The target is a hydrogenase maturation protease from Desulfuromonas sp., possibly just one domain of it. Its site is a largely hydrophobic stretch of helices and loops with several acidic side chains.

Target sequence: MSVKTRIIGVGNPLCGDDGIGVALVERLRAAELPHGVELLDGGLGGLSLIDYFADVEQVILVDAVDFGAAAGEIVHLDFAELSLDDSTSLQQLHAGLAPLMLLACELHPSVRVDLVAVQPAAMQPGTSLSPAVEAGLSRLERVVFTLLT

Starting binder, a 92-residue minibinder: MTEEEKEQYEEAKEVFIQMIEVINDKLKEKGEKKLSKKTKKRLKIIASSYSYERLKKVMRIVIEIFSEVVPENGGSKDKLELYEKIIKVIEQ

Here is the predicted structure of the unmutated complex.
């Protein structure tokens, strides 16, 4: 059976809300997923993830991103078409994931790439998920499930 | 293309390959998974098949990754020289 969709949680689970992507992936391991869905702990992210964009129809990245919103807010970005000249898209993506997502689209133009970003409250080392972000895990799971259909 | 533009294009291709190899070596140094042979091959195809202008656009994307992976003061003299070559190509 081939993998259709890869869900990749990114971030540091030892640093508060930066662990939300990994926390979601761990939560999803207990869920009933459609056939062809693979879960990946993507660590801190970076170029090493680029190989996980190969030979799938879709990649869903889940990460904590500061959009200046209230803690726990969720934003979805759909990369249906790559634009190397779209400076607005580059400014909306933090340096950590923006170059990876753009390069992945260049290398794998047929793959749908989705980012689901959660506004963090706190990311101090040695802390767990904040109450606002932890309370949103069920909604985050539902957002990700809507992208699978 | 002028003869000067052809030389710049050939240099850009070489610089792009060097960028990828340095990033790959740094991933290994950090204990991360290196780029697969398949991915490295695809990147080399980009270097050989893209127009000069499109290759420069891709290099602008990759330089941001290069800067995050290769610390500005943690590299050798050779890595600093490569960074300068990258900037020269991109700014042309």
């Amino acid at each position: 059976m081939s993998v259709k969709t890869r869900i990749i949680g990114v971030g540091n689970p030892l640093c508060g809300d930066d662990g939300i992507g990994v926390a979601l992936v761990e939560r999803l391991r207990a869920a009933e997923l459609p056939h062809g869905v693979e879960l990946l702990d993507g660590g801190l992210g970076g170029l090493s993830l680029i190989d996980y964009f190969a030979d799938v129809e879709q990649v869903i990245l889940v990460d904590a991103v500061d959009f200046g919103a209230a803690a726990g807010e969720i934003v979805h970005l759909d990369f249906a078409e790559l634009s190397l000249d779209d400076s607005t898209s580059l400014q909306q993506l933090h340096a950590g994931l923006a170059p990876l997502m753009l390069l992945a689209c260049e290398l794998h133009p047929s793959v749908r790439v989705d980012l689901v970003a959660v506004q963090p409250a706190a990311m101090q080392p040695g802390t767990s998920l904040s109450p606002a972000v932890e309370a949103g895990l069920s909604r985050l799971e539902r957002v990700v499930f809507t992208l699978l259909t | 293309m002028t003869e000067e533009e052809k030389e710049q294009y050939e240099e850009a291709k070489e610089v792009f390959i060097q960028m990828i190899e340095v990033i790959n070596d740094k991933l290994k140094e950090k204990g991360e998974k290196k780029l697969s042979k398949k991915t490295k091959k695809r990147l080399k195809i980009i270097a050989s098949s893209y127009s000069y202008e499109r290759l420069k656009k891709v290099m602008r994307i990759v330089i941001e990754i290069f800067s995050e992976v290769v610390p500005e003061n943690g590299g050798s003299k050779d890595k600093l020289e490569l960074y300068e070559k990258i900037i020269k190509v991109i700014e042309q």

The site includes target L47, S48, I50 and D51 in one region and target L84, D85, P99, L102, L103, E106 and L107 in another. All structures and binding effects here are computed, and none has been measured. Each trial mutates the reference, meaning the best binder so far.

Trial 1 is I46M/E64M, and it scores level with the starting design. In binder helix 2, M46 rests on target L107 as the isoleucine did. In helix 3, M64 keeps the contact with target P99 and adds L102, but binder V62 loses target L103. The gain and loss may offset each other, and neither mutation is kept.

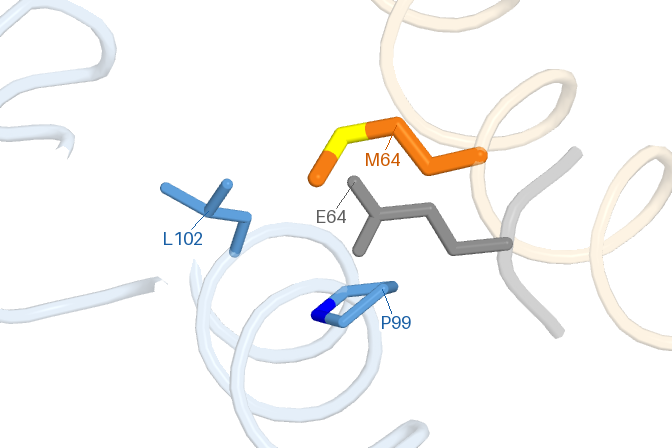
E64M beside target P99 and L102, with the old side chain gray, the new one orange and target residues blue. Each close-up shows one of several predicted models, with close polar atoms joined by dashes; a bond that most other predictions lack is treated as absent in the text.

Trial 2, T39V/V58A, scores below the reference. Binder T39 in helix 2 normally hydrogen bonds to target D51, while V58 in helix 3 lies against target E106. Valine has no hydroxyl and alanine offers less surface, so either could matter, but the variant cannot be placed reliably enough to tell.

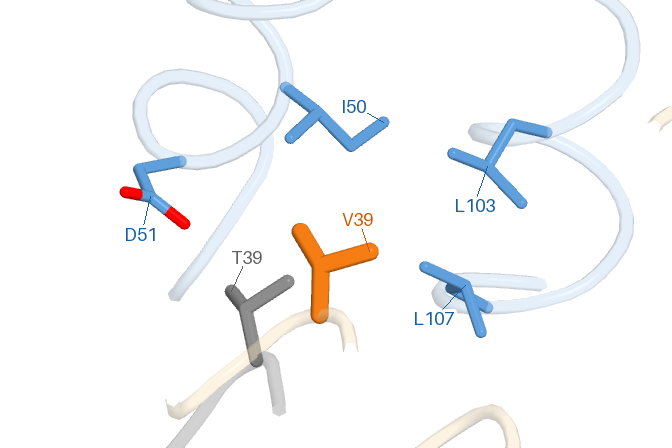
T39V with target I50, D51, L103 and L107.

With K57R/E68F in trial 3, predicted binding is weaker. Binder K57 in helix 3 lies on target L84 and forms a salt bridge with D85, whereas binder E68 only grazes target A95 and G96. Arginine preserves the charge and phenylalanine adds bulk, but without a trustworthy binding arrangement the cause stays open.

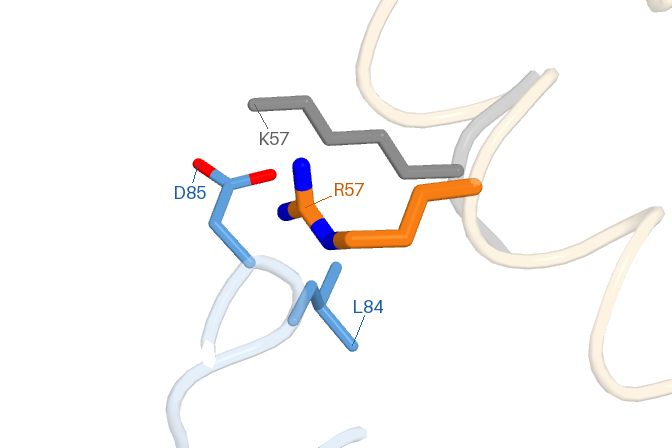
K57R near target L84 and D85, with the variant laid onto the earlier design's pose.

Trial 4 combines N24D/L27E/I61L, and the predicted effect is neutral. In helix 1, position 24 makes no lasting contact either way, and E27 trades leucine's packing on target S48 for a glancing approach to G46 and L47. In helix 3, L61 covers the same target L84, P99 and L102 as isoleucine, and binder I65 gains target L100. The reference is unchanged.

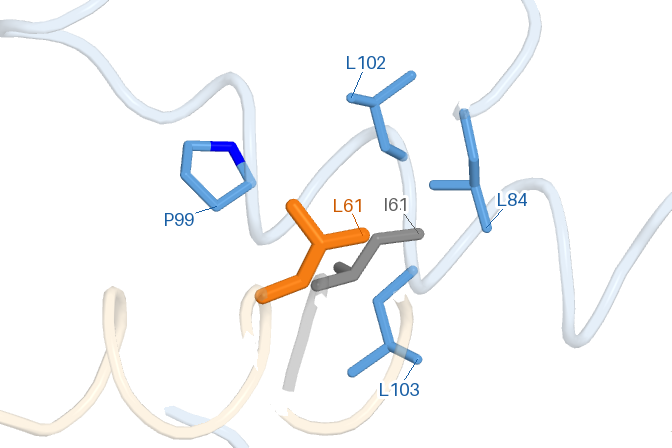
I61L among target L84, P99, L102 and L103.

Trial 5 takes N24D/L27E alone and scores far above the reference. E27 now packs against target G46 and L47 and hydrogen bonds to the L47 backbone. D24 just brushes target L47, and binder K33 gains a backbone hydrogen bond to target S48. A carboxylate can accept a bond from an exposed backbone NH, which leucine cannot, so E27 is the likelier contributor, though the pair is never separated. Comparison with trial 4 shows that I61L cancels the benefit in this setting. N24D/L27E is carried forward.

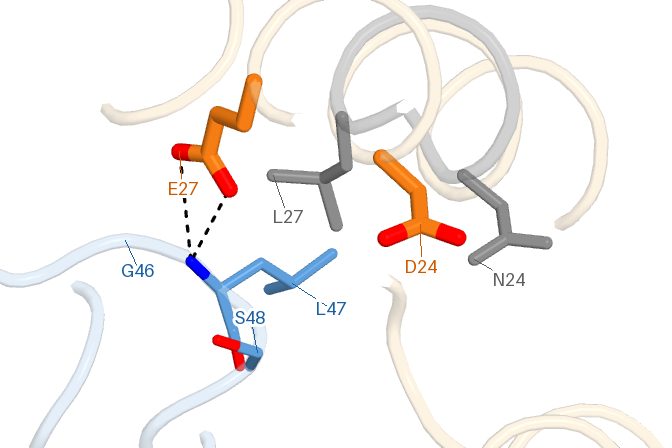
L27E and N24D next to target G46, L47 and S48.

For T39S/I61L in trial 6, the predicted effect is strongly negative. S39 still hydrogen bonds to target D51 but, lacking threonine's methyl group, loses the packing on target I50 seen in the current reference. L61 keeps target L102 and lets go of L84 and P99. Thinner hydrophobic contact in both places plausibly explains the drop.

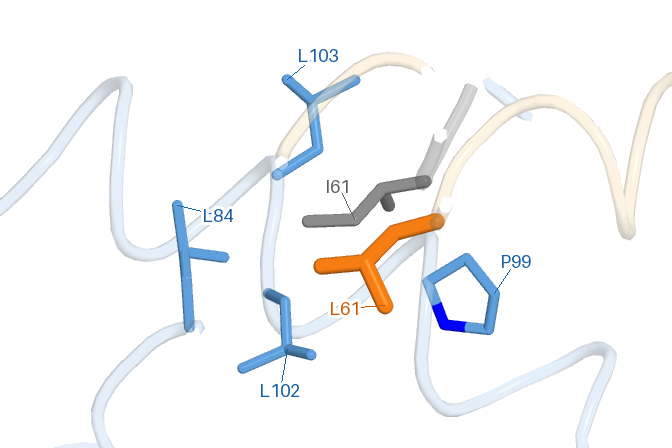
I61L with target L84, P99, L102 and L103.

Trial 7, E32L/I61L/E64M, gives stronger predicted binding. Binder loop residue 32 swaps a hydrogen bond to the target L44 backbone for packing on that residue. L61 meets target L103 in place of P99 while retaining L84 and L102, and M64 spans target P99 and L93. Binder K57 also gains packing on target L84.

The added nonpolar contact seems to outweigh some losses: binder E27's packing on target L47, binder K33's bond to target S48 and binder Y50's packing on target E106. All three mutations enter the reference without individual credit, and the effect of I61L appears to depend on its company.

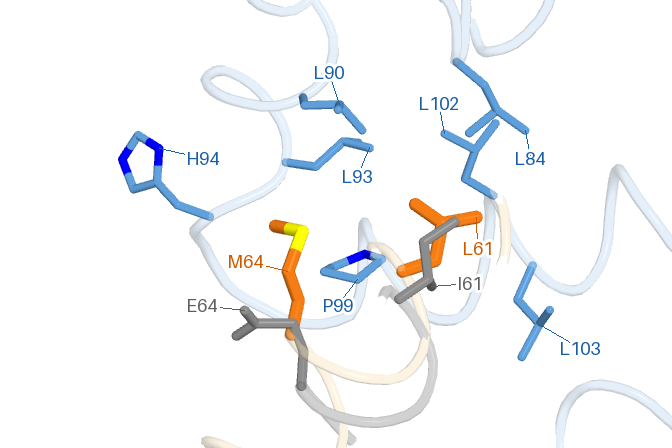
I61L and E64M with target L84, L90, L93, H94, P99, L102 and L103.

Trial 8 changes two binder loop residues, K34P/N73F, and scores above the reference. Position 34 only skims target S48 and D51 before and after, and position 73 has no stable contact, so direct interactions do not explain the gain. Binder K33 does recover its backbone bond to target S48, perhaps because the adjacent proline restrains the loop. Both mutations are kept.

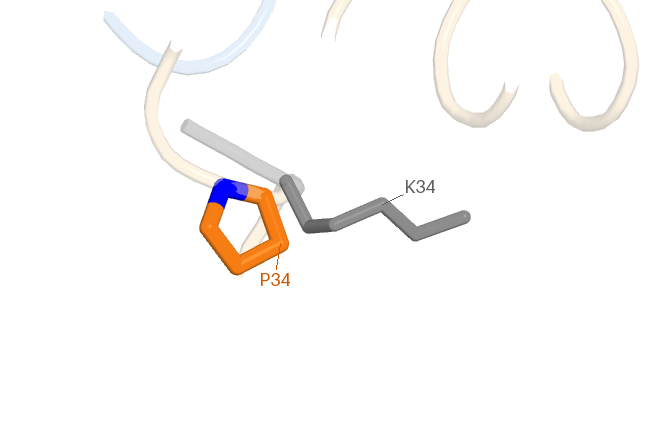
K34P, with no target residue close enough to be drawn.

Predicted binding is much weaker for K33R/I46M/L61K in trial 9. R33 keeps the backbone bond to target S48 but not the packing, and M46 reaches target E106 as well as L107. K61 holds target L84 and L102 but loses P99 and L103. Binder I20 and I23 also leave target L47, and binder T39 leaves target I50. Placing a charge among leucines is the leading suspect, especially as I46M was part of a neutral pair earlier.

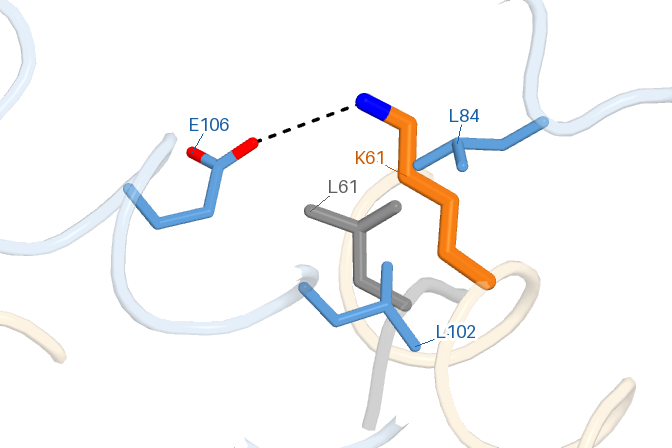
L61K near target L84, L102 and E106, with the old binder laid onto the new pose.

Trial 10, T39S/R42Y/I63L, has a negative predicted effect. Serine again keeps the bond to target D51 and gives up I50. In helix 2, Y42 reproduces arginine's hydrogen bond to the target L107 backbone and its packing on L107 and H108, while position 63 stays off the interface. Binder I20 loses target L47, and binder L43 loses target L103. The repeated loss at target I50 suggests that threonine's methyl matters.

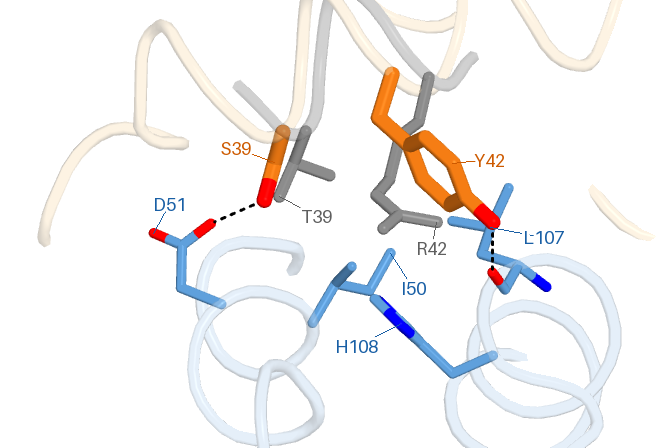
R42Y and T39S with target I50, D51, L107 and H108.

T39V/M64F, trial 11, scores far below the reference. V39 packs on target I50 and D51 but cannot hydrogen bond, leaving a nonpolar group against a carboxylate. F64 adds target H94 to the P99 contact. Among other shifts, binder I65 gains target L47 and L103, while binder Y50 loses its bond to target E106. Taken with the serine variants, this suggests position 39 needs both hydroxyl and methyl, although it is never mutated alone.

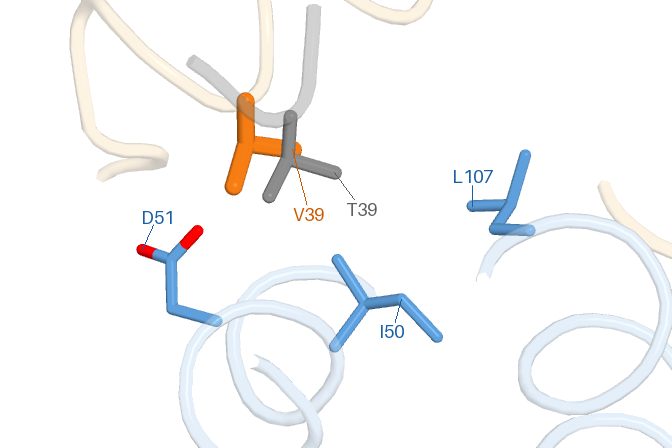
T39V beside target I50, D51 and L107.

Trial 12 rebuilds the binder loop after helix 1 with L32V/K33F/L35W, and predicted binding is far weaker. In the reference, L32 now only grazes target L44, G45 and G46, K33 bonds to and packs on target S48, and L35 lies on target L47. Two large aromatic rings may crowd this region, but the variant has no dependable placement to confirm that.

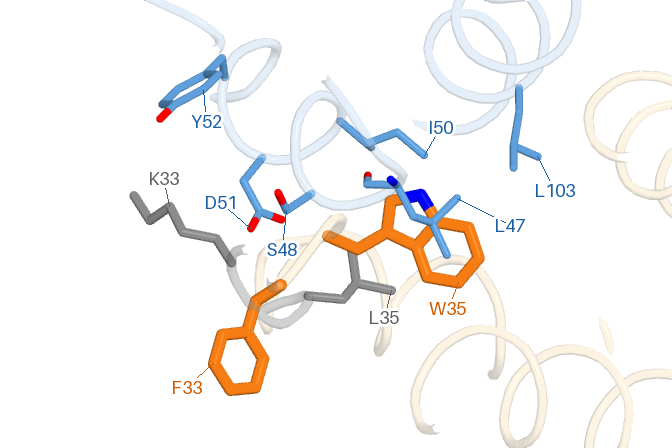
K33F and L35W on the earlier design's pose, with target L47, S48, I50, D51, Y52 and L103.

In trial 13, the helix 2 pair L43H/I46L scores below the reference. H43 still contacts target L103 and L107, and L46 still contacts L107. Binder K38 gains a salt bridge to target D55 and binder R54 reaches target L84, while binder L61 loses target P99. The contacts alone say little, though polar histidine is probably a poorer partner for two leucines.

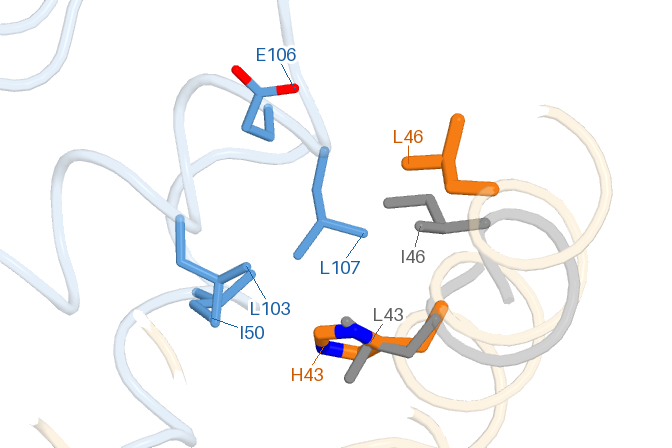
L43H and I46L with target I50, L103, E106 and L107.

The predicted effect of I23W/Y50F in trial 14 is strongly negative. W23 in helix 1 extends beyond target L47 to L100 and L103. In the loop after helix 2, F50 lacks the hydroxyl that bonded to target E106 and lies on L107 instead. Binder I20, T39 and R42 lose, respectively, their hold on target L47, I50 and the L107 backbone. Tryptophan may push its neighbors away, but the missing hydroxyl could matter as much.

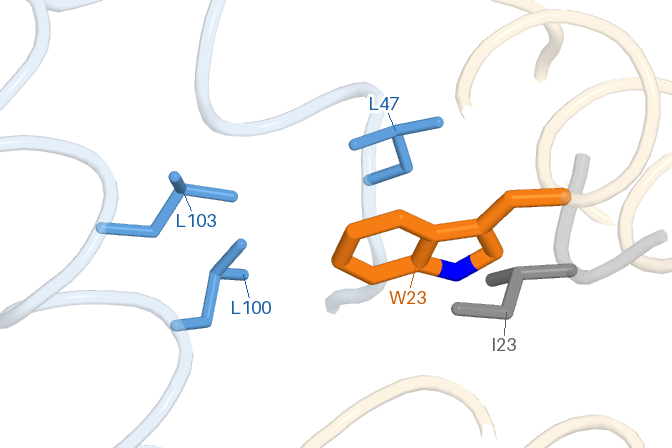
I23W against target L47, L100 and L103.

Trial 15, E4I/L43H, scores far below the reference. Position 4 in helix 1 has no lasting target contact with either side chain. H43 keeps target L107 but loses L103, and binder I20 loses target L47. The salt bridge from binder K38 to target D55 reappears without rescuing the design. Both histidine variants fall short, which points to a hydrophobic preference at 43, though E4I could act through the fold.

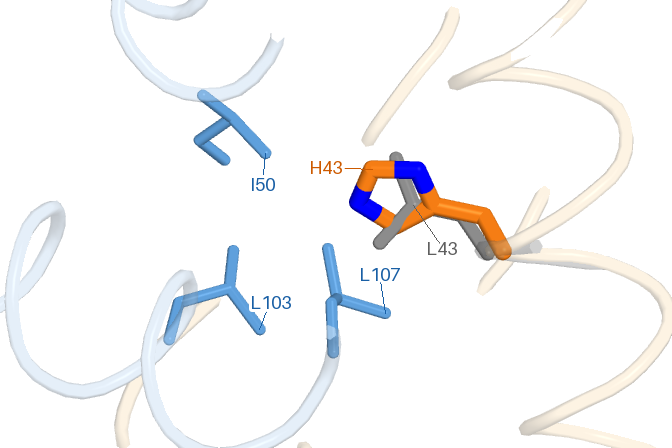
L43H near target I50, L103 and L107.

With E27H/L35I in trial 16, predicted binding is much weaker. H27 merely brushes target L47 and S48, giving up glutamate's backbone hydrogen bond and packing, while I35 stays on target L47. Binder I65 gains contacts, but binder I20, V58 and V62 lose target L47, E106 and L103 respectively. This fits the idea that E27 anchors helix 1, with the caveat that L35I comes along too.

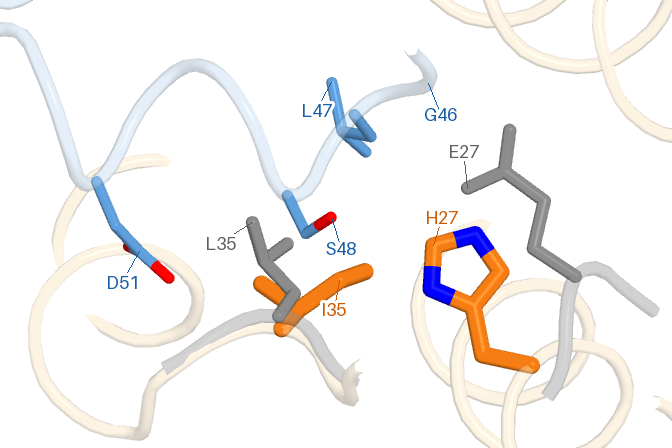
E27H and L35I with target G46, L47, S48 and D51.

Trial 17, K33P/E68G, has a negative predicted effect. P33 retains the backbone bond to target S48 but loses lysine's packing, and G68 drops a marginal contact with target A95. Binder Y50 and R54 gain contacts, while binder I20, L43 and V58 lose theirs with target L47, L103 and E106. Glycine may also loosen helix 3. The reference stays as it is.

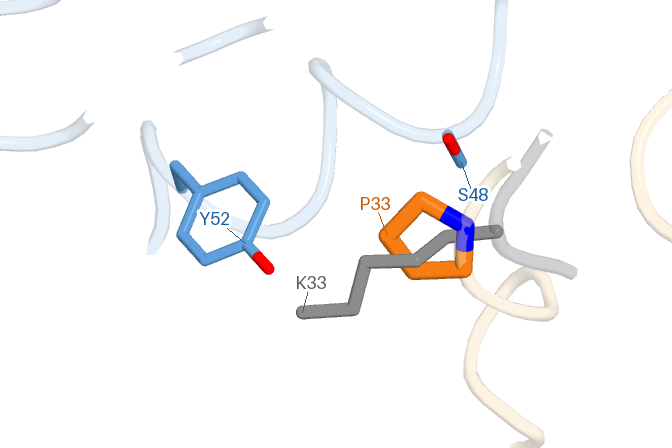
K33P beside target S48 and Y52.

The best design overall comes from trial 8 and carries N24D/L27E/E32L/K34P/I61L/E64M/N73F. It scores far above the start, and its interface is predicted with confidence.

Final binder: MTEEEKEQYEEAKEVFIQMIEVIDDKEKEKGLKPLSKKTKKRLKIIASSYSYERLKKVMRLVIMIFSEVVPEFGGSKDKLELYEKIIKVIEQ

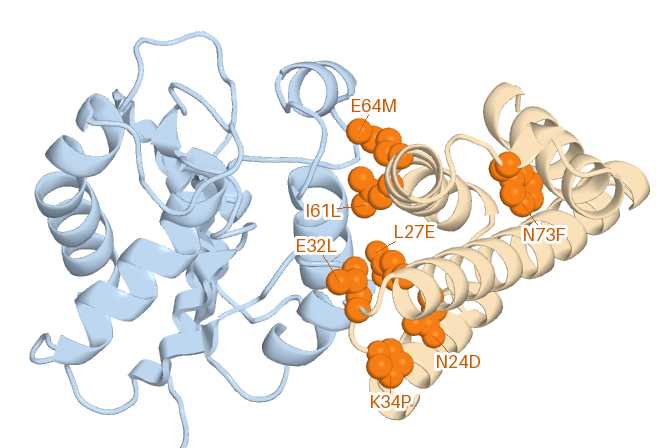
The whole final complex, with the target pale blue, the binder pale orange and side chains that differ from the start as orange spheres.

For this target, the predictions favor aliphatic side chains over its exposed leucines. Binder I20, I23 and L35 cover target L47, and binder L43 and I46 cover target L107, with L43 also on L103. Binder L61, V62, M64 and I65 share the patch formed by target L84, P99, L100, L102 and L103.

Around that core, they favor well-placed polar groups. Binder E27 bonds to the target L47 backbone, and the backbone of binder K33, next to P34, bonds to target S48. Binder S36 and T39 engage target D51, with threonine also covering I50. Binder Y50 and R54 pair with target E106, binder K57 with target D85, and binder R42 with the target L107 backbone.

The predictions disfavor variants with polar or charged residues at binder 43 or 61, serine or valine at 39, histidine at 27, phenylalanine at 50, or bulky aromatics at 23, 33 and 35. These all come from combined mutations, so each is an inference. Extra contacts alone do not ensure stronger predicted binding, and the designs that fare best preserve both the hydrophobic cover and the hydrogen bonds around it.